# Mutating a minibinder against an Actinomycetes DUF4406 protein

The target is a DUF4406 domain-containing protein from Actinomycetes.

Target sequence: MSRSSFYNSEGYPDPTAYMATRHLDHPLLTVLDKPVVYICSPYSGDIKTNVRLARSFSAVAVAKSTVPIAPHLVFPQFMDDEDPLDRELAMQMNHILLSRCDEIWVYQPRISAGMKQEITWAKDAGLPVRFFDIDFTEVTR

Starting binder sequence: SEFEREYEELREVYRFYAAAPDPDDHVTVALLAVALRSLLERIEASGDDSDDARALMAKIRELIEKARSLLMQLIFAN

Computed backbone of the complex, before any changes:
């Protein structure tokens, strides 16, 4: 383990990302065709908590050798989620992005109306739907 | 062993973040949980069923539960 990768940009010990991936010795980390996964998790309501949720879920997806897409971490940066027209447009844009993903990963503990729509779209498109528990471990049926 | 050394390193990461919980550390703690599960899976895949391996796996499972609890605390902090 390199001493230079042990500290983050603020000088705190942060070897976790390095350690989580340093023993990954399989081709998914070196193969350009990693799965692109749609991150399906809540946004509305407690936005601060839901952003933390989406960020952690996305980081876990990266650690599992996928490319996460979380539109609700992106679109609110330049669209107004309180404007009904922007919300409708964002849902249309989500649909387009989902159609370009390989899988949908769903935060199961709280499934909003918007998330139900996204799950329906994924099922209609024949995409794998995978459900994850509160700590982002996959729920097996 | 190499697995024991990795466990001790991850345990020290946990102790550092658990000593002063900060919601801004939620991503790092989520990745800590992934690293612990990866370690457990690699020991299981090694086929080592010695008493030392079983004891180590038990310690890892305990630390996974602690990391999970810390993660929930950080994500759902107000």
């Amino acid at each position: 383990m390199s001493r230079s990768s042990f500290y983050n940009s603020e000088g705190y010990p942060d070897p976790t990302a390095y350690m989580a991936t340093r023993h990954l010795d399989h081709p998914l980390l070196t193969v350009l065709d990693k799965p692109v996964v749609y991150i399906c998790s809540p946004y509305s309501g407690d936005i601060k908590t839901n952003v933390r949720l989406a960020r952690s879920f996305s980081a876990v997806a990266v650690a599992k050798s996928t490319v996460p897409i979380a539109p609700h971490l992106v679109f609110p940066q330049f669209m107004d989620d309180e404007d009904p027209l922007d919300r409708e447009l964002a849902m249309q844009m989500n649909h387009i992005l989902l159609s370009r993903c390989d899988e949908i990963w769903v935060y199961q503990p709280r499934i909003s109306a918007g998330m139900k729509q996204e799950i329906t779209w994924a099922k209609d498109a024949g995409l794998p739907v995978r459900f994850f528990d509160i700590d982002f471990t996959e729920v097996t049926r | 062993s190499e697995f024991e050394r990795e466990y001790e390193e991850l345990r020290e990461v946990y102790r550092f973040y658990a000593a002063a919980p900060d919601p801004d550390d939620h991503v790092t703690v989520a990745l800590l949980a992934v690293a612990l599960r990866s370690l457990l899976e690699r020991i299981e895949a090694s086929g080592d069923d010695s008493d030392d391996a079983r004891a180590l796996m038990a310690k890892i499972r305990e630390l996974i539960e602690k990391a999970r609890s810390l993660l929930m605390q950080l994500i759902f902090a107000n």

All structures and binding effects described here are a model's predictions, not experimental findings.

## Mutant 1: A33V

Ala33, on the binder's second helix, makes no lasting contact with the target. What happens when it grows into valine?

Result: The mutant is more likely to bind, by the model, and becomes the running best. Val33 just reaches the target's Asp135, so its extra methyl groups may fill a little space at the interface.

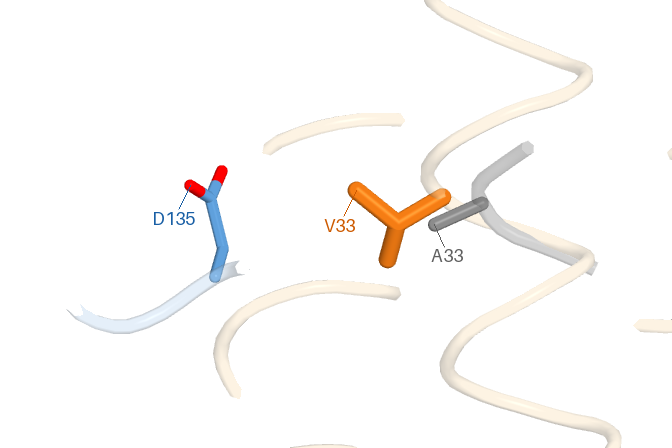
A33V beside the target's Asp135, with the old side chain in gray, the new one in orange and the target in blue. Dashes in these pictures mark polar contacts in a single prediction; the text follows the consensus of the predictions, so the two can differ.

## Mutant 2: H26Q and I75N

His26, on helix 2, rests against the target's Arg52. Ile75, on helix 3, hydrogen-bonds to that arginine through its backbone and contacts the target's Leu53 and Phe136. How do amide side chains fare here?

Result: Binding becomes far less likely in the model, and both mutations are dropped. The binder cannot be placed reliably. Polar asparagine probably suits the hydrophobic patch poorly, but losing the histidine ring could also matter.

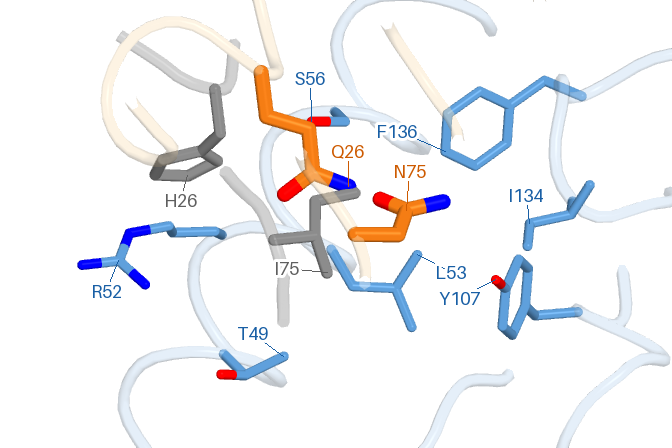
I75N and H26Q among target residues including Arg52, Leu53, Ser56 and Phe136.

## Mutant 3: V34A and M72Q

Val34, on helix 2, touches the target's Val60, while Met72, on helix 3, lies against the target's Ile134. What follows from shrinking one and making the other polar?

Result: The model finds this mutant more likely to bind, and both mutations join the running best. Ala34 still reaches Val60, and Gln72 stays against Ile134 while adding a hydrogen bond to its backbone. That bond is a plausible cause, though neither mutation is tested alone.

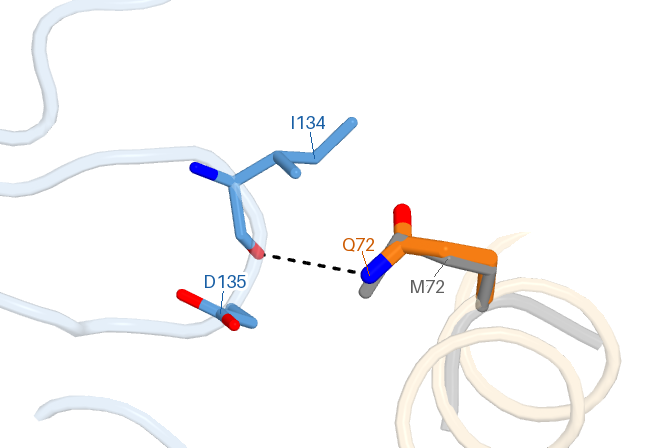
M72Q with the target's Ile134 and Asp135.

## Mutant 4: L10F and R42F

Leu10, on helix 1, grazes the target's Tyr18, Met19 and Arg22. Arg42, on helix 2, holds a like charge near that same Arg22. What does phenylalanine do at both positions?

Result: By the model, the mutant is far less likely to bind, so the running best stands. Phe10 presses against Met19 and Arg22, and Phe42 has no stable partner. Elsewhere, binder Phe76 gains contact with target Ile134, but binder Gln72 loses its hydrogen bond there and binder Glu9 its packing with Tyr18. The bulky rings may disturb the fit enough to outweigh any relief of charge repulsion.

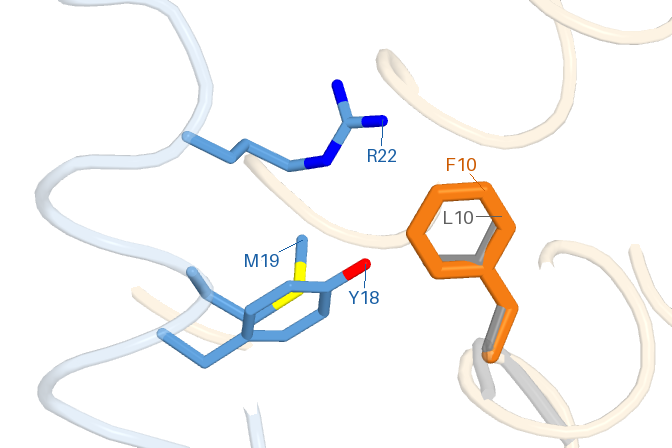
L10F with the target's Tyr18, Met19 and Arg22.

## Mutant 5: S69D

Ser69, on helix 3, has no regular partner on the target. Does a negative charge here matter?

Result: Predicted binding is about as likely as before, and the mutation is not kept. Asp69 is also out of contact, which probably explains the tolerance. The binder's Ala34 loses touch with the target's Val60 at no evident cost.

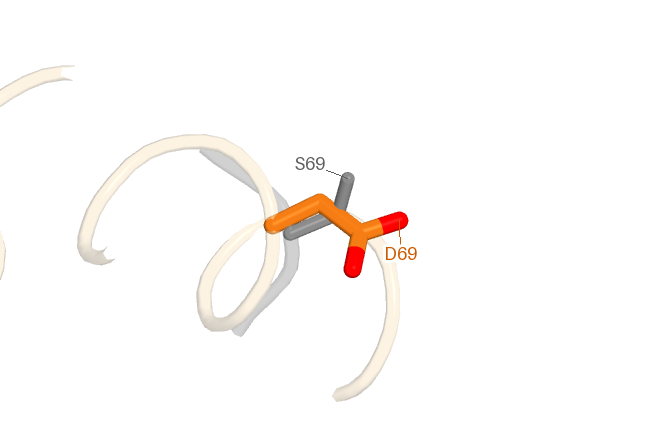
S69D, with no target residue near enough to draw.

## Mutant 6: F16K

Phe16, on helix 1, lays its ring against the target's Pro15. What if a flexible, charged lysine replaces it?

Result: The model sees little change in the likelihood of binding, and Phe16 stays. Lys16 finds no lasting partner and the binder shifts. Its Glu9 leaves the target's Tyr18 and takes over from its Glu6 in a salt bridge to the target's Arg22, while its His26 gains contacts. This rearrangement may offset the lost ring.

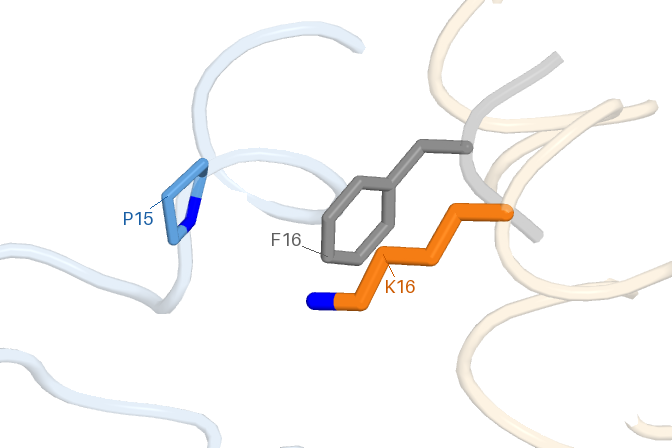
F16K beside the target's Pro15.

## Mutant 7: R37H, S69D and F76H

Arg37, on helix 2, forms a salt bridge with the target's Asp135 and a hydrogen bond with its Thr137. On helix 3, Ser69 is out of contact and Phe76 meets the target's Thr49. How do two histidines and an aspartate compare?

Result: This combination is more likely to bind, by the model, and becomes the running best. His37 hydrogen-bonds to Asp135 and lies against Thr137, His76 keeps the Thr49 contact, and Asp69 remains free. Binder His26 also gains a hydrogen bond to the backbone of target Arg52. Since S69D alone changes little, one or both histidines probably help, perhaps because compact polar rings suit these polar partners.

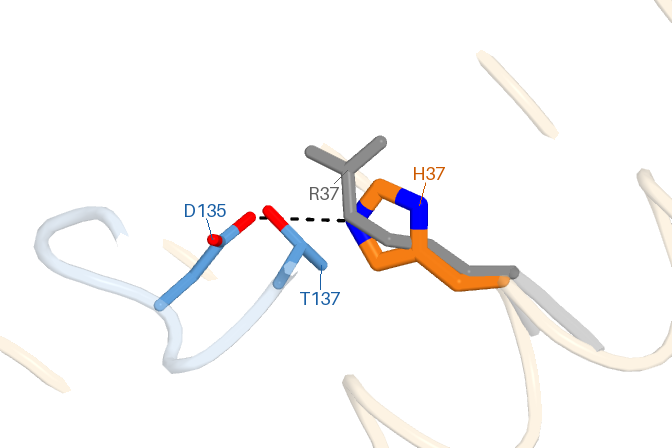
R37H with the target's Asp135 and Thr137.

## Mutant 8: V13I and V33A

Val13, on helix 1, nestles among the target's Pro15, Tyr18 and Met19, and binder Val33 now leans on target Asp135. What comes of enlarging the first and returning the second to alanine?

Result: The modelled chance of binding hardly moves, and both valines stay. The binder shifts, with Ile13 meeting the target's Thr16, Met19 and Ala20, and Ala33 only brushing Asp135. Isoleucine may compensate for the reversal, or Val33 may matter less in this background.

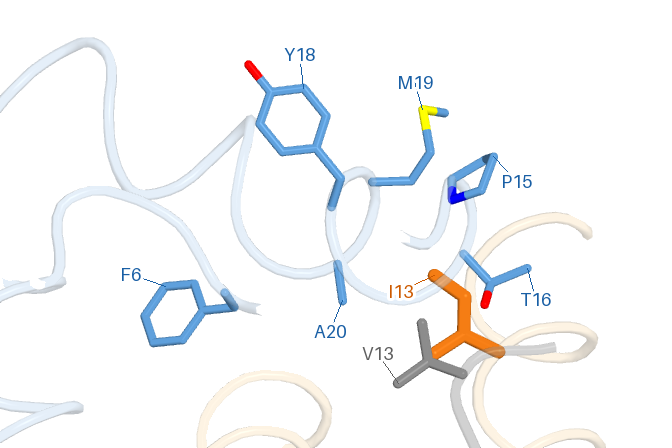
V13I with the target's Phe6, Pro15, Thr16, Tyr18, Met19 and Ala20.

## Mutant 9: N78Q

Asn78, at the tip of the binder's tail, skims the target's Lys48 and Arg52. Does a longer amide make a difference?

Result: The mutant is about equally likely to bind in the model, so Asn78 is retained. Gln78 skims the same residues, suggesting that extra reach offers little at the chain's end.

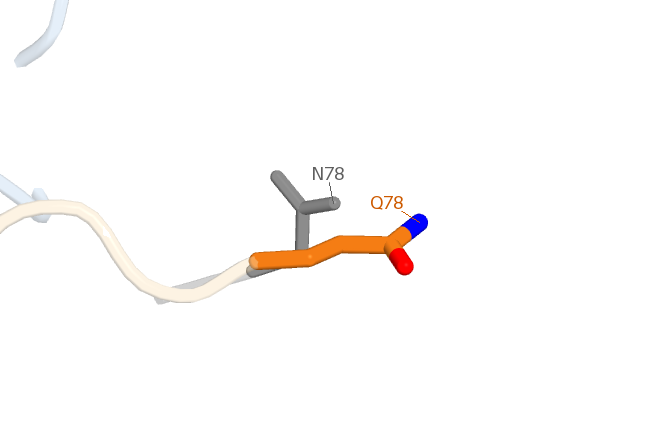
N78Q, with no target residue close enough to show.

## Mutant 10: L32K

Leu32, on helix 2, makes only glancing contact with the target's Met19. How does lysine fare in its place?

Result: By the model, binding is neither clearly more nor less likely, and the running best is unchanged. Lys32 makes no consistent contact, so the position seems peripheral. Binder Leu31 gains contact with target Val60, while helix 1 gives up its polar links to target Tyr18 and Arg22.

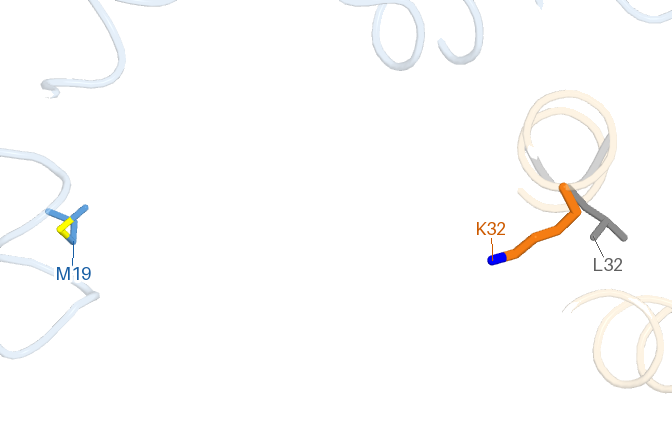
L32K near the target's Met19.

## Mutant 11: Q72S, L74Q and A77H

The binder's Gln72 hydrogen-bonds to the backbone of the target's Ile134. Leu74, on helix 3, and Ala77, in the tail, both offer backbone hydrogen bonds to the target's Arg52. What happens when all three change?

Result: The model rates the mutant far less likely to bind, and it is set aside. Ser72 loses Ile134 and Gln74 only grazes Arg52, although His77 keeps its backbone bond. Helix 1 loses contacts too. Serine is probably too short to stand in for glutamine, but the mutations' effects cannot be separated.

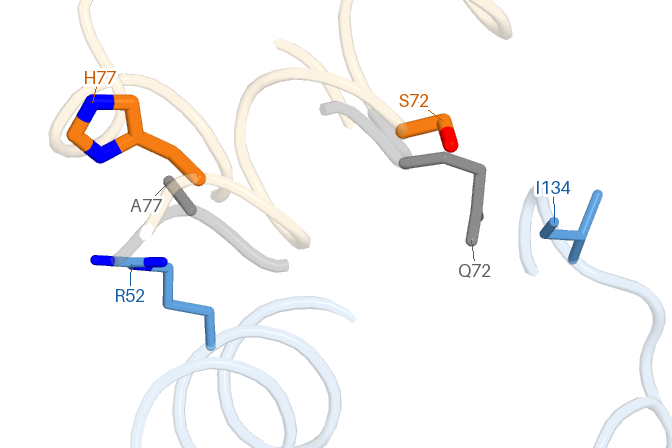
A77H and Q72S with the target's Arg52 and Ile134.

## Mutant 12: A30I and A77D

Ala30, on helix 2, sits against the target's Ser56 and Phe136, while binder Ala77 bonds through its backbone to target Arg52. What do added bulk at the first site and a negative charge at the second bring?

Result: Predicted binding is far less likely, and both alanines remain. No dependable bound arrangement emerges. Isoleucine may be too large for a space that fits a methyl group, though Asp77 could share the blame.

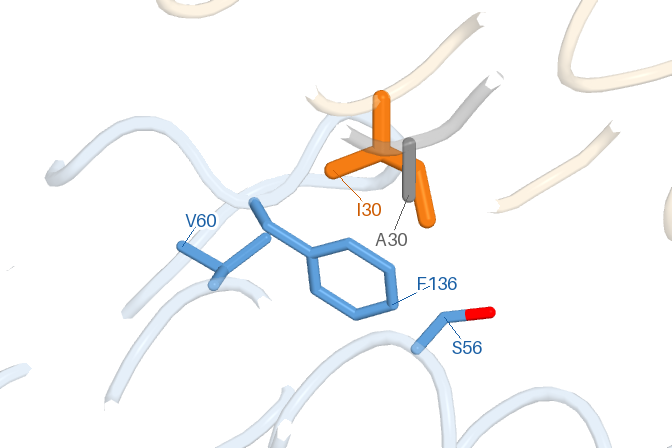
A30I with the target's Ser56, Val60 and Phe136.

## Mutant 13: H26P

The binder's His26 now lies against the target's Arg52 and Arg55, hydrogen-bonding to the Arg52 backbone and to the target's Arg55 and Ser56. What does proline do here?

Result: This mutant is less likely to bind, by the model, so His26 stays. Pro26 still touches Arg52 but makes none of those hydrogen bonds. Proline has no donor in its side chain or backbone, which probably explains the decline, despite a new backbone bond from binder Pro23 to Arg52.

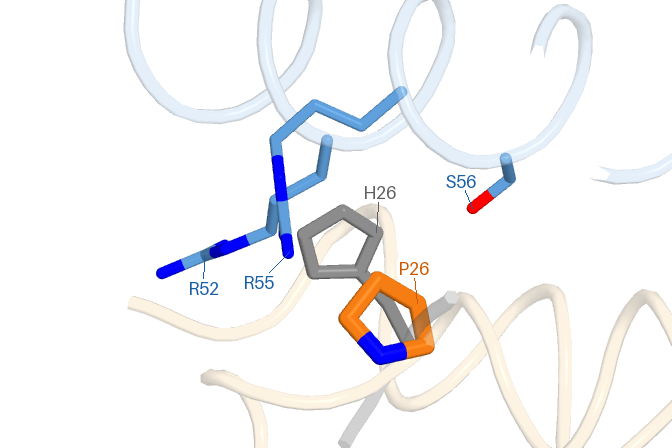
H26P with the target's Arg52, Arg55 and Ser56.

## Mutant 14: I75L

The binder's Ile75 fits against the target's Arg52, Leu53 and Phe136, with a backbone hydrogen bond to Arg52. Does moving its side-chain branch matter?

Result: The likelihood of binding stays roughly level in the model, and Ile75 is kept. Leu75 loses Leu53 and Phe136, but holds on to Arg52 and adds a backbone hydrogen bond to the target's Thr49. The gain and losses may balance.

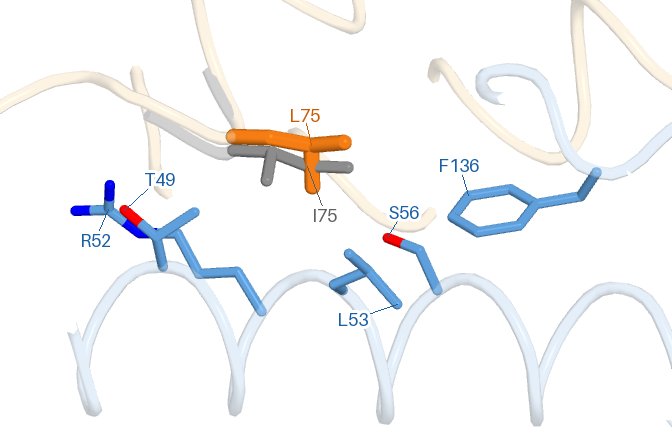
I75L with the target's Thr49, Arg52, Leu53, Ser56 and Phe136.

## Mutant 15: F16T, R68E and Q72Y

The binder's Phe16 touches target Pro15, its Arg68 on helix 3 forms a salt bridge with target Asp135, and its Gln72 bonds to target Ile134. What follows from removing a ring, reversing a charge and adding a ring elsewhere?

Result: Binding is far less likely, by the model, and none of the mutations is kept. The binder's placement becomes uncertain. Glu68 would be expected to repel Asp135, and Tyr72 may crowd Ile134. Since F16K is tolerated, these two are the stronger suspects, though neither is isolated.

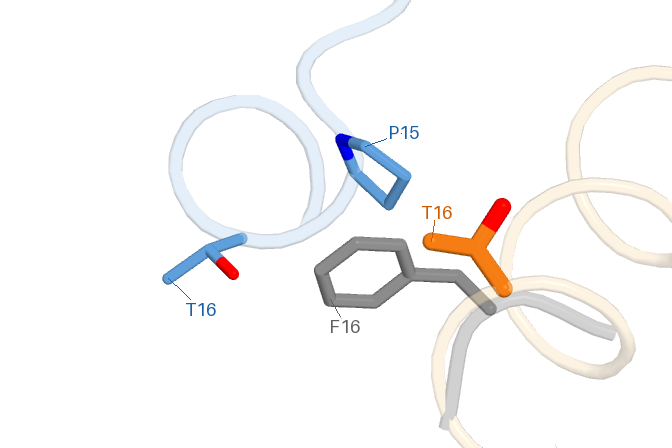
F16T, with the mutant laid onto the earlier design's pose, beside the target's Pro15 and Thr16.

## Mutant 16: E9A, F16G and A77P

Glu9, on helix 1, contacts the target's Phe6 and hydrogen-bonds to its Tyr18. Binder Phe16 meets target Pro15, and binder Ala77 bonds to target Arg52. What if the first two are trimmed and the third becomes proline?

Result: The model judges the mutant less likely to bind, leaving the running best in place. Ala9 and Gly16 fall out of contact, Pro77 touches Arg52 without the hydrogen bond, and binder Val13 loses target Tyr18 and Met19. A looser helix 1, possibly destabilized by glycine, and the altered tail may both contribute.

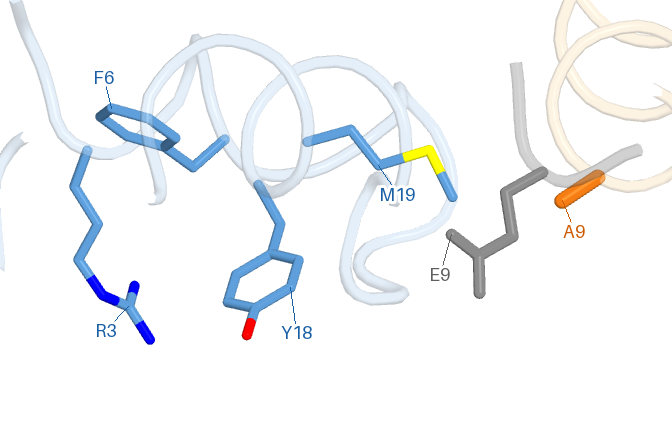
E9A with the target's Arg3, Phe6, Tyr18 and Met19.

## The overall best

Mutant 7 is the overall best, carrying A33V, V34A, R37H, S69D, M72Q and F76H. By the model, it is far more likely to bind than the starting design, and its interface is predicted with confidence.

Final binder sequence: SEFEREYEELREVYRFYAAAPDPDDHVTVALLVAALHSLLERIEASGDDSDDARALMAKIRELIEKARDLLQQLIHAN

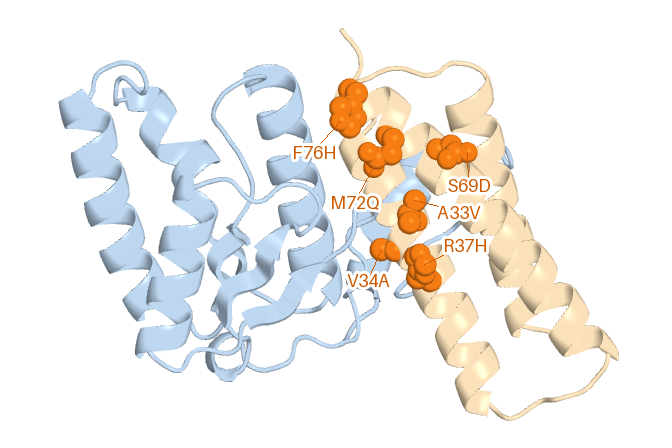
The whole final complex, with the target in pale blue, the binder in pale orange and side chains that differ from the start as orange spheres.

## What this target wants from a binder

The predictions favor hydrogen bonding around the target's Arg52, Arg55 and Ser56, supplied by histidine at binder position 26 and the backbone at 74, 75 and 77. Nearby, they favor a small residue at 30 and a hydrophobic one at 75, where isoleucine and leucine both serve.

Along the target's stretch from Ile134 to Thr137, the favored binder has Val33 for packing, His37 and Gln72 for hydrogen bonds, and Arg68 for opposite charge. Its Ala34 and His76 meet the target's Val60 and Thr49, respectively. On helix 1, Glu9 and Val13 cover the target's Tyr18 and its surroundings, though this region tolerates some rearrangement. The individual substitutions at binder positions 16, 32, 69 and 78 change little.

The predictions argue most directly against proline at 26. They also disfavor combinations that put bulk at 30, asparagine at 75, an acid at 68, serine or tyrosine at 72, or phenylalanines at 10 and 42, or that trim both 9 and 16. Because those mutations come in groups, each remains a suspect rather than an established cause.